The target is an archaeal calcineurin-like phosphoesterase domain-containing protein.

Target sequence: MEEIEVENSIFFTRYGAAYLEDISAVVVSDIHLGYEDVLAMNGIFIPRVQSQMIYDTVDLIIKRYKPDKFIIDGDLKHEFSRNTPQEWDDVYELLERIGKKSEPIVVKGNHDNYVANIASKLNLRTYDIYKEGRYTFHHGHKTFGWDEFAIIGNEHPAVGLRDSVDSVLKLHCFLYFKKERLIVLPAMSIYAGGSDILKNDISSPVLKKVELNEGRVYGLWDAYGTIDLGTVGGLL

Starting nanobody, numbered sequentially along its chain: DVQLQASGGGSVQAGGSLRLSCVASQNLSRFYKLGWYRQVPGSQRERVALILFEKTFYAGSVEGRFTISRDNAKNSIYLQMNNLKPEDSAVYYCRAFDGTDYWGQGTQVTVSS

Co-folded model of the target and the binder:
């Protein structure tokens, strides 16, 4: 499936973005640009491929959904303590690329301490919490209140399934808690391993207040796109 | 709408084998997720084996001993259970999923030491 409509005007896409048709927006989380540079600073050298893959994915999202707003719901960059030259260039390029076709909205996560400097160079403000229409956007690293729908990242949800040859298929996923009207985004970073929700490995303070087993799981699998996997409880 | 009929349970000594069957009232090809679950009284239901599209997945406790399969011509889901252990004793439920959950009525498996 290219996308699944999970509520009226709310679509979970195979790109790991939620499409919010009623406000003409897409929302993503946990991009973590600059990860290769952080590894290199610690003596681990891997190819620098993430920024181009993210740019390509963002271009596809914008082409398909043509959103008026592109919301980044926390952790746009990886490094906590300072901007590296690569992170600065990559974040600036991403925001500028989005800005040609859509309005970028940057919600700060727990890794985004210095992203405000980059955003200000593009005349963009950053938000601790962003509200539009029925939606409240927060990264989810702290508790917060909302009226109708909340959308968070931070948790990097995944499901691990053991196959018959002693290996594990791990799918990044969306979680939807219908009672609370809470949406948890998958990480967009190619390096995020994800927290296996079937092992109850939950760190987000927002998720500690919900019944995890009632969460609906939407897995991302390259061969099949977005897949409704039923509830967490049904997968245990 | 869809009915699942589980069968094949029974009593067996440890080390023995059983084959569970589950017949659907409708074409299995509509379901992309098929499975077997088990429940011991007083415990939550747990997943034993799963078919998700073309792939099979197993709980660690049964890997190498149990095999899930499907026969779309017979509208049937199977669980071959080998080298059974007393801790495998439970009611076993088949499941079919197409966005909506359909559950069989369960079949009792009892493994004596």
């Amino acid at each position: 499936m290219e996308e699944i409509e999970v509520e009226n005007s709310i679509f979970f896409t195979r790109y790991g973005a939620a499409y919010l048709e009623d406000i003409s927006a897409v929302v993503v989380s946990d991009i973590h640009l600059g990860y290769e540079d952080v590894l290199a600073m610690n003596g681990i050298f891997i190819p620098r491929v993430q920024s181009q893959m993210i740019y390509d994915t963002v271009d596809l999202i914008i082409k398909r959904y043509k959103p008026d707003k592109f919301i980044i719901d926390g952790d746009l960059k990886h490094e906590f303590s300072r901007n590296t030259p690569q992170e600065w260039d990559d974040v600036y390029e991403l925001l500028e690329r989005i800005g040609k076709k859509s309005e970028p909205i940057v919600v700060k996560g727990n890794h985004d301490n210095y992203v405000a400097n980059i955003a200000s160079k593009l005349n963009l403000r950053t938000y601790d919490i962003y509200k539009e229409g029925r939606y409240t956007f927060h990264h989810g690293h702290k508790t917060f209140g909302w009226d109708e729908f909340a959308i968070i990242g931070n948790e990097h949800p995944a499901v691990g399934l053991r196959d018959s040859v002693d290996s594990v298929l791990k799918l990044h996923c969306f979680l939807y808690f219908k009672k609370e009207r809470l949406i948890v985004l998958p990480a967009m970073s190619i390096y995020a391993g994800g927290s296996d929700i079937l092992k109850n490995d939950i760190s987000s303070p927002v998720l500690k207040k919900v019944e995890l087993n009632e969460g609906r799981v939407y897995g991302l699998w390259d061969a099949y796109g977005t897949i409704d996997l039923g509830t967490v409880g049904g997968l245990l | 709408d869809v009915q699942l009929q589980a069968s094949g349970g029974g009593s067996v000594q440890a080390g023995g084998s059983l084959r569970l069957s589950c017949v659907a009232s409708q074409n299995l090809s509509r379901f992309y997720k098929l499975g077997w679950y088990r429940q011991v009284p007083g415990s939550q239901r747990e997943r034993v084996a799963l078919i998700l599209f073309e792939k099979t997945f197993y709980a660690g406790s049964v890997e190498g001993r149990f095999t899930i399969s499907r026969d779309n011509a017979k509208n049937s889901i199977y669980l071959q259970m080998n080298n059974l252990k007393p801790e495998d004793s439970a009611v076993y439920y088949c499941r079919a999923f197409d966005g909506t959950d359909y559950w069989g009525q369960g079949t009792q498996v009892t493994v004596s030491s």

Every structure and every effect on binding described here comes from computation, with no experiment behind it.

## Trial 1: R95T and F97N

The changes R95T and F97N, both in the binder's CDR3, leave computed binding about level. In the starting design, Arg95 rests against the target's Gly234 and hydrogen-bonds to its backbone, while Phe97 covers the target strand at Asp228, Leu229 and Gly230. Thr95 finds no lasting partner, and Asn97 only grazes the target's Arg216 and Asp228.

Elsewhere, the binder's Arg47, Leu50 and Glu63 lose, respectively, a backbone hydrogen bond to Leu236, contact with Leu161 and a salt bridge to Arg162. Its Tyr32 now reaches the target's Met1, and its Asp101 forms a salt bridge with Arg216, gains that may offset the losses. The starting design remains the incumbent, the best so far.

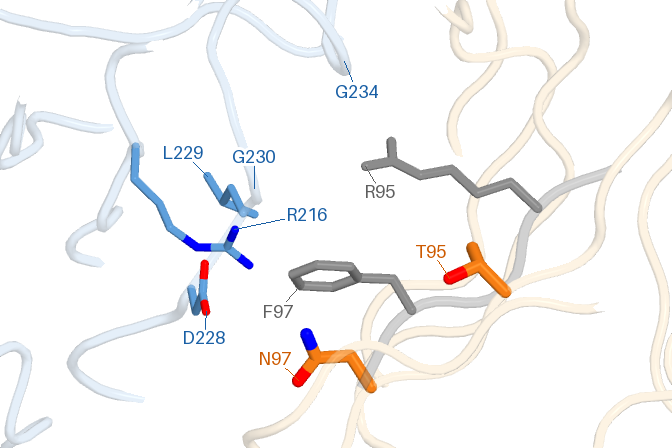
R95T and F97N near the target's Arg216, Asp228 to Gly230 and Gly234, with old side chains gray, new ones orange and target residues blue. Here and below, any dashes link polar atoms that lie close in one sampled model; some don't hold up in repeat predictions, and the text doesn't count them.

## Trial 2: Y32F and R95I

With Y32F in CDR1 and R95I in CDR3, the nanobody is far less likely to bind, by the model. The incumbent's Tyr32 lies against the target's Ile227 and hydrogen-bonds to the backbone of Asp228. Phenylalanine lacks the tyrosine hydroxyl, and isoleucine cannot offer the side-chain hydrogen bond that arginine can to the target's Gly234. The variant has no reliable placement on the target, and the blame cannot be divided between the changes. Both are dropped.

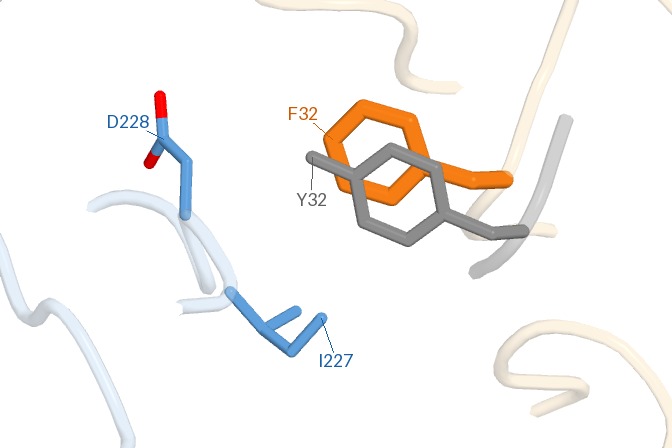
Y32F beside the target's Ile227 and Asp228.

## Trial 3: E54R

E54R, in CDR2, makes no appreciable difference to predicted binding. Glu54 only brushes the target's Tyr224, and so does Arg54. Indifference to a full charge reversal suggests a side chain at the rim of the interface, facing mostly solvent. The incumbent stands.

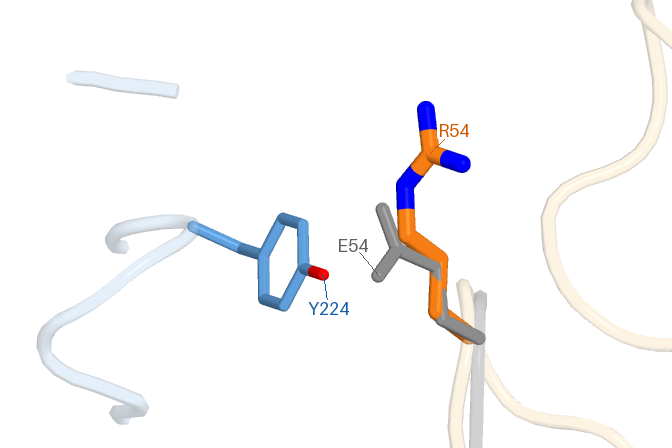
E54R next to the target's Tyr224.

## Trial 4: F53L and G99D

Computed binding goes down steeply when F53L in CDR2 is paired with G99D in CDR3. The binder's Phe53 sits against the target's Trp221, Tyr224 and Ile227, an aromatic and hydrophobic patch well suited to a flat ring. The backbone of Gly99 hydrogen-bonds to the target's Arg216.

Leucine may cover the patch less well, and aspartate, despite a charge that complements Arg216, may restrict a loop shape that glycine allows. The predicted complex is too uncertain to check either idea, and neither change is kept.

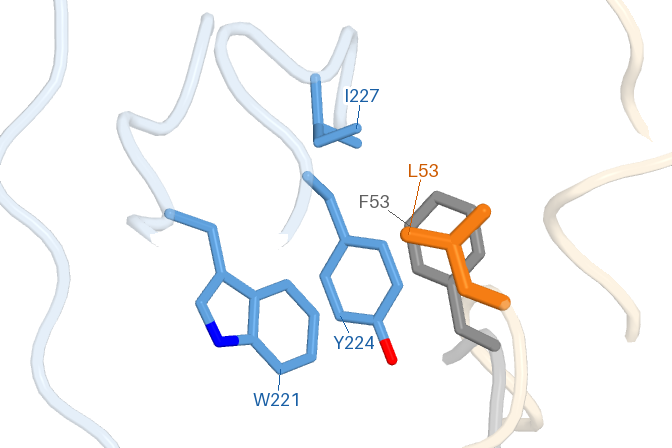
F53L with the target's Trp221, Tyr224 and Ile227.

## Trial 5: F53V

F53V alone is expected to give a weaker binder. The model cannot dock it convincingly, so there are no new contacts to read. Valine is still hydrophobic but probably too short to span the target's Trp221, Tyr224 and Ile227. This isolates position 53 and suggests that size or aromatic character matters there. Phe53 stays.

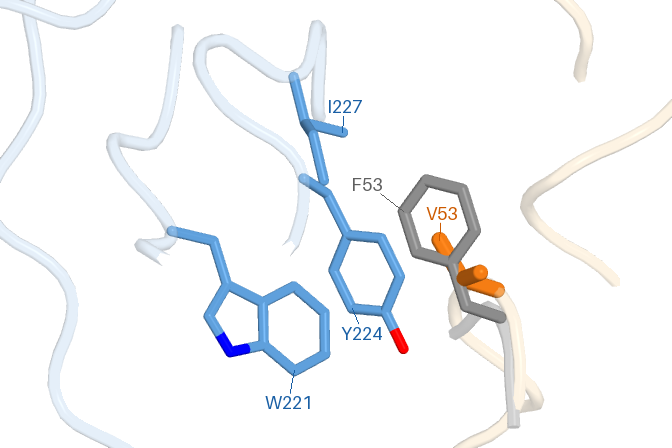
F53V facing the target's Trp221, Tyr224 and Ile227.

## Trial 6: F97M

F97M makes the nanobody less likely to bind, by the model. The Phe97 ring lies across the target's Asp228, Leu229 and Gly230, where the glycine may leave room for a flat group close to the backbone. No dependable complex emerges with methionine, whose flexible chain may fit that surface poorly. The ring is not indispensable, however: Asn97 is tolerated in trial 1, alongside Thr95 and a new salt bridge. The incumbent keeps Phe97.

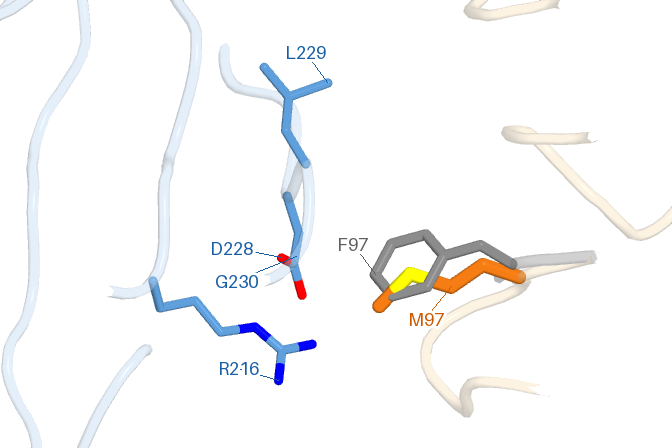
F97M laid onto the earlier design's pose, near the target's Arg216 and Asp228 to Gly230.

## Trial 7: L52V

Shortening a CDR2 side chain with L52V yields what is expected to be a much weaker binder. Leu52 touches both Trp221 and Leu229 of the target, and with valine the binding arrangement becomes uncertain. Both residues are nonpolar, so the likely issue is reach and shape: valine is a carbon shorter and branches nearer the backbone. The change is discarded.

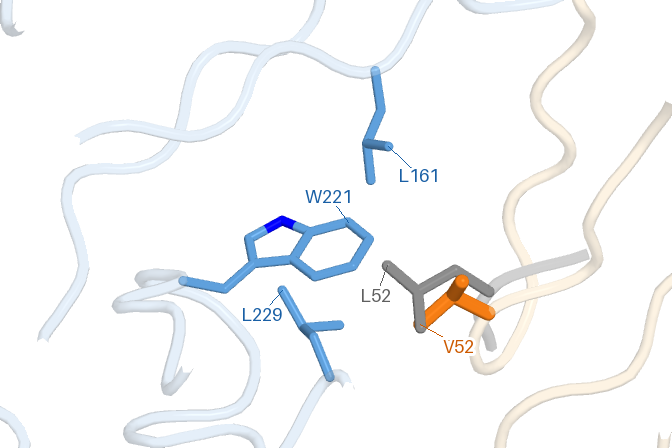
L52V among the target's Leu161, Trp221 and Leu229.

## Trial 8: F57L and R95H

Computed binding goes up with F57L in CDR2 and R95H in CDR3. Leu57 retains the contacts of Phe57 with the target's Leu161, Arg162, Asp163 and Leu169, but no longer reaches Trp221. His95 gives up the arginine's hold on the target's Gly234 and makes no stable contact of its own. As in trial 1, the binder's Arg47, Leu50 and Glu63 lose the same links to Leu236, Leu161 and Arg162.

These are all losses, so the contacts do not explain the improvement, and this trial cannot credit either change alone. Both enter the new incumbent.

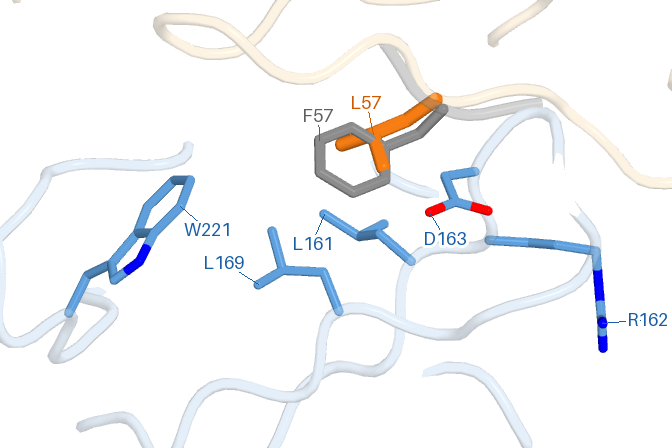
F57L against the target's Leu161, Arg162, Asp163, Leu169 and Trp221.

## Trial 9: T56L

Adding T56L in CDR2 makes the design more likely to bind, by the model. Like the threonine, Leu56 only skims the target's Arg162, Asp163 and Ser164. The visible difference is in the framework, where the binder's Arg47 regains its backbone hydrogen bond with the target's last residue, Leu236. The benefit may be indirect, perhaps through the shape of CDR2 or the seating of the nanobody. Leu56 is carried forward.

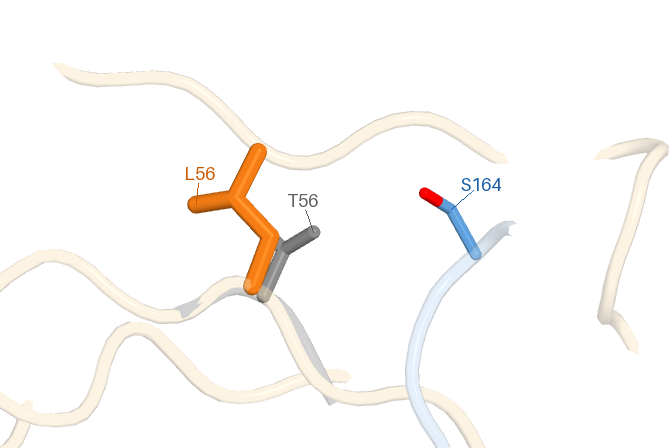
T56L near the target's Ser164.

## Trial 10: L52V and F97E

The combination of L52V and F97E is expected to be a far weaker binder than the incumbent, and it has no trustworthy bound structure. Valine again shortens the side chain that meets the target's Trp221 and Leu229. Glutamate replaces the Phe97 ring with a negative charge near the target's Asp228, which could be repulsive. Since L52V alone is very costly in trial 7, the share due to F97E is unknown. Neither is adopted.

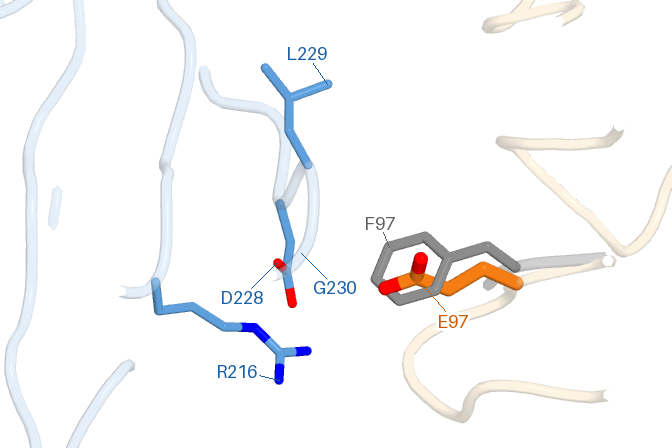
F97E laid onto the earlier design's pose, beside the target's Arg216 and Asp228 to Gly230.

## Trial 11: Y32N and L52V

With Y32N and L52V together, computed binding goes down. This time the contacts can be read. Asn32 keeps the contact with the target's Ile227 and the hydrogen bond to the Asp228 backbone, though it no longer nestles against Asp228 as tyrosine does. Val52 still touches the target's Trp221 but misses Leu229, consistent with insufficient reach.

CDR2 also appears to shift. The binder's Leu57 leaves Arg162 and Asp163, and its Tyr58 loses a backbone hydrogen bond with Arg162. New contacts from its Arg47 to Leu235 and Leu236, and from its Lys55 to Leu161, evidently do not compensate. The incumbent is unchanged.

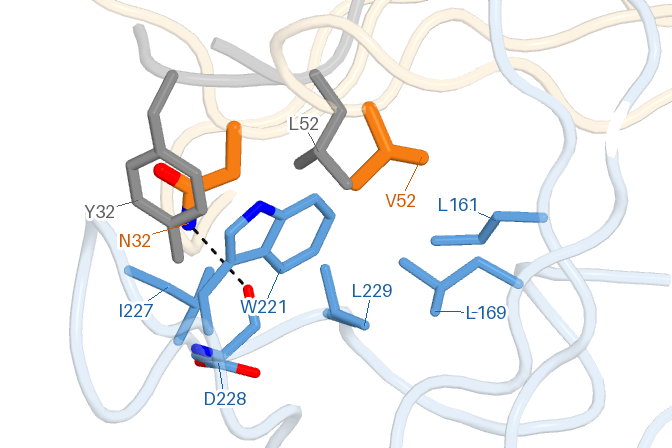
Y32N and L52V with the target's Leu161, Leu169, Trp221 and Ile227 to Leu229.

## Trial 12: Y32H

Y32H is expected to make a stronger binder. His32 preserves the hydrogen bond to the backbone of the target's Asp228 while giving up the tyrosine's close packing with Ile227 and Asp228. Over in CDR2, the binder's Lys55 now meets the target's Asp163 and forms a salt bridge. A plausible reading is that the smaller polar ring keeps the useful bond and lets the nanobody settle into a position that allows this charge pair. His32 joins the incumbent.

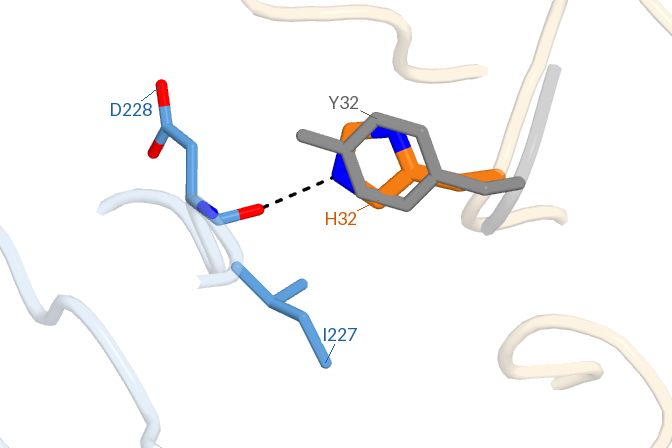
Y32H alongside the target's Ile227 and Asp228.

## Trial 13: L57F

Restoring the original residue with L57F leaves the design about as likely to bind, by the model. Phe57 makes the same contacts as leucine and reaches the target's Trp221 again. In exchange, the binder's Phe53 loses Trp221, and its Lys55 loses both contact and salt bridge with Asp163.

The trade appears even. It hints that the gain in trial 8 owes more to R95H than to F57L, although other positions have changed since. Leu57 is retained.

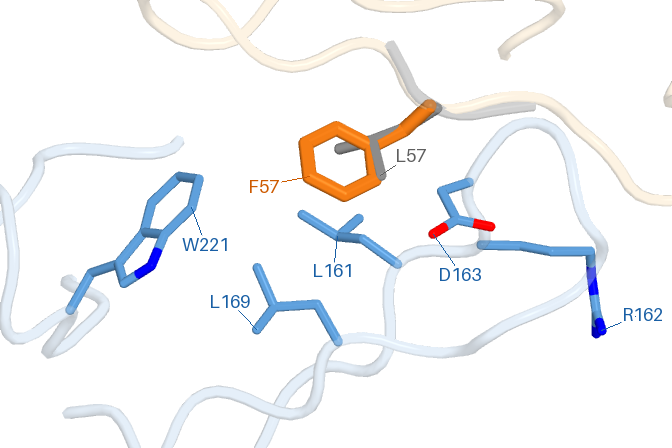
L57F with the target's Leu161, Arg162, Asp163, Leu169 and Trp221.

## Trial 14: Y58D

Computed binding goes down with Y58D in CDR2. Asp58 maintains the backbone-to-backbone hydrogen bond with the target's Arg162, but loses the tyrosine's contact with Ser164. It also brings negative charge toward a target loop that already carries Asp163 and Asp166, a possible further cost. An unfavorable approach between the binder's Glu63 and Asp166 disappears, apparently without making up the difference. Tyr58 stays.

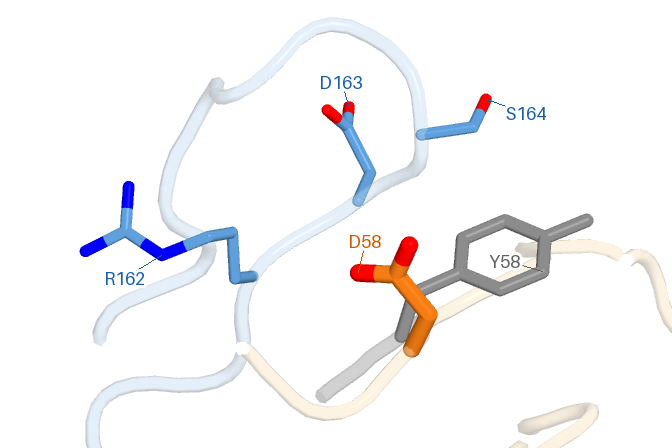
Y58D near the target's Arg162, Asp163 and Ser164.

## What the predictions favor

The best design is the incumbent from trial 12, carrying Y32H, T56L, F57L and R95H. It is expected to be a much stronger binder than the starting nanobody, and its interface is modelled with confidence.

Final sequence: DVQLQASGGGSVQAGGSLRLSCVASQNLSRFHKLGWYRQVPGSQRERVALILFEKLLYAGSVEGRFTISRDNAKNSIYLQMNNLKPEDSAVYYCHAFDGTDYWGQGTQVTVSS

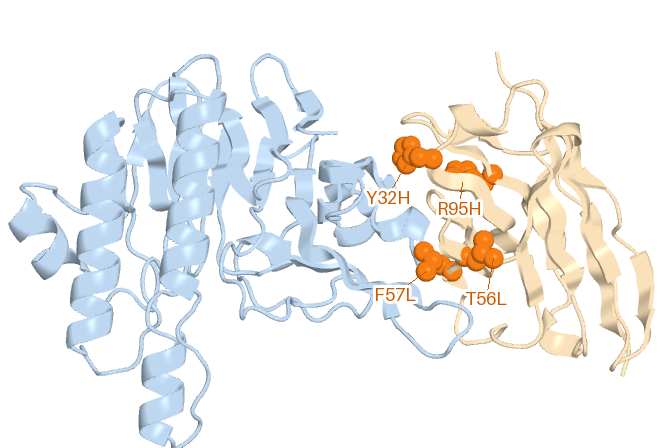
The whole final complex, with the target pale blue, the binder pale orange and the side chains that differ from the start as orange spheres.

The predictions favor a hydrophobic CDR2 with enough reach: leucine at 52 for the target's Trp221 and Leu229, phenylalanine at 53 for Trp221, Tyr224 and Ile227, and either residue at 57 for the surface around Leu161 and Leu169. Beside these, the binder's Lys55 pairs with Asp163, and its Tyr58 covers Ser164 while bonding backbone to backbone with Arg162. In CDR3, Phe97 suits the target strand from Asp228 to Gly230, and Gly99 bonds to Arg216.

Much of the remaining interface recognizes the target's backbone. Position 32 appears to want a polar side chain that can bond to Asp228, with histidine preferred over tyrosine. The binder's Lys33, Tyr37 and Arg47 bond to Leu229, Gly234 and the terminal Leu235 and Leu236, respectively, though these binder positions are never varied. Leu56 and His95 belong to the favored design despite little direct contact, and position 54 accepts either charge.

The predictions argue against valine at 52 or 53, methionine at 97 and aspartate at 58. The pairs Y32F with R95I and F53L with G99D are also best avoided, though their individual effects remain unresolved.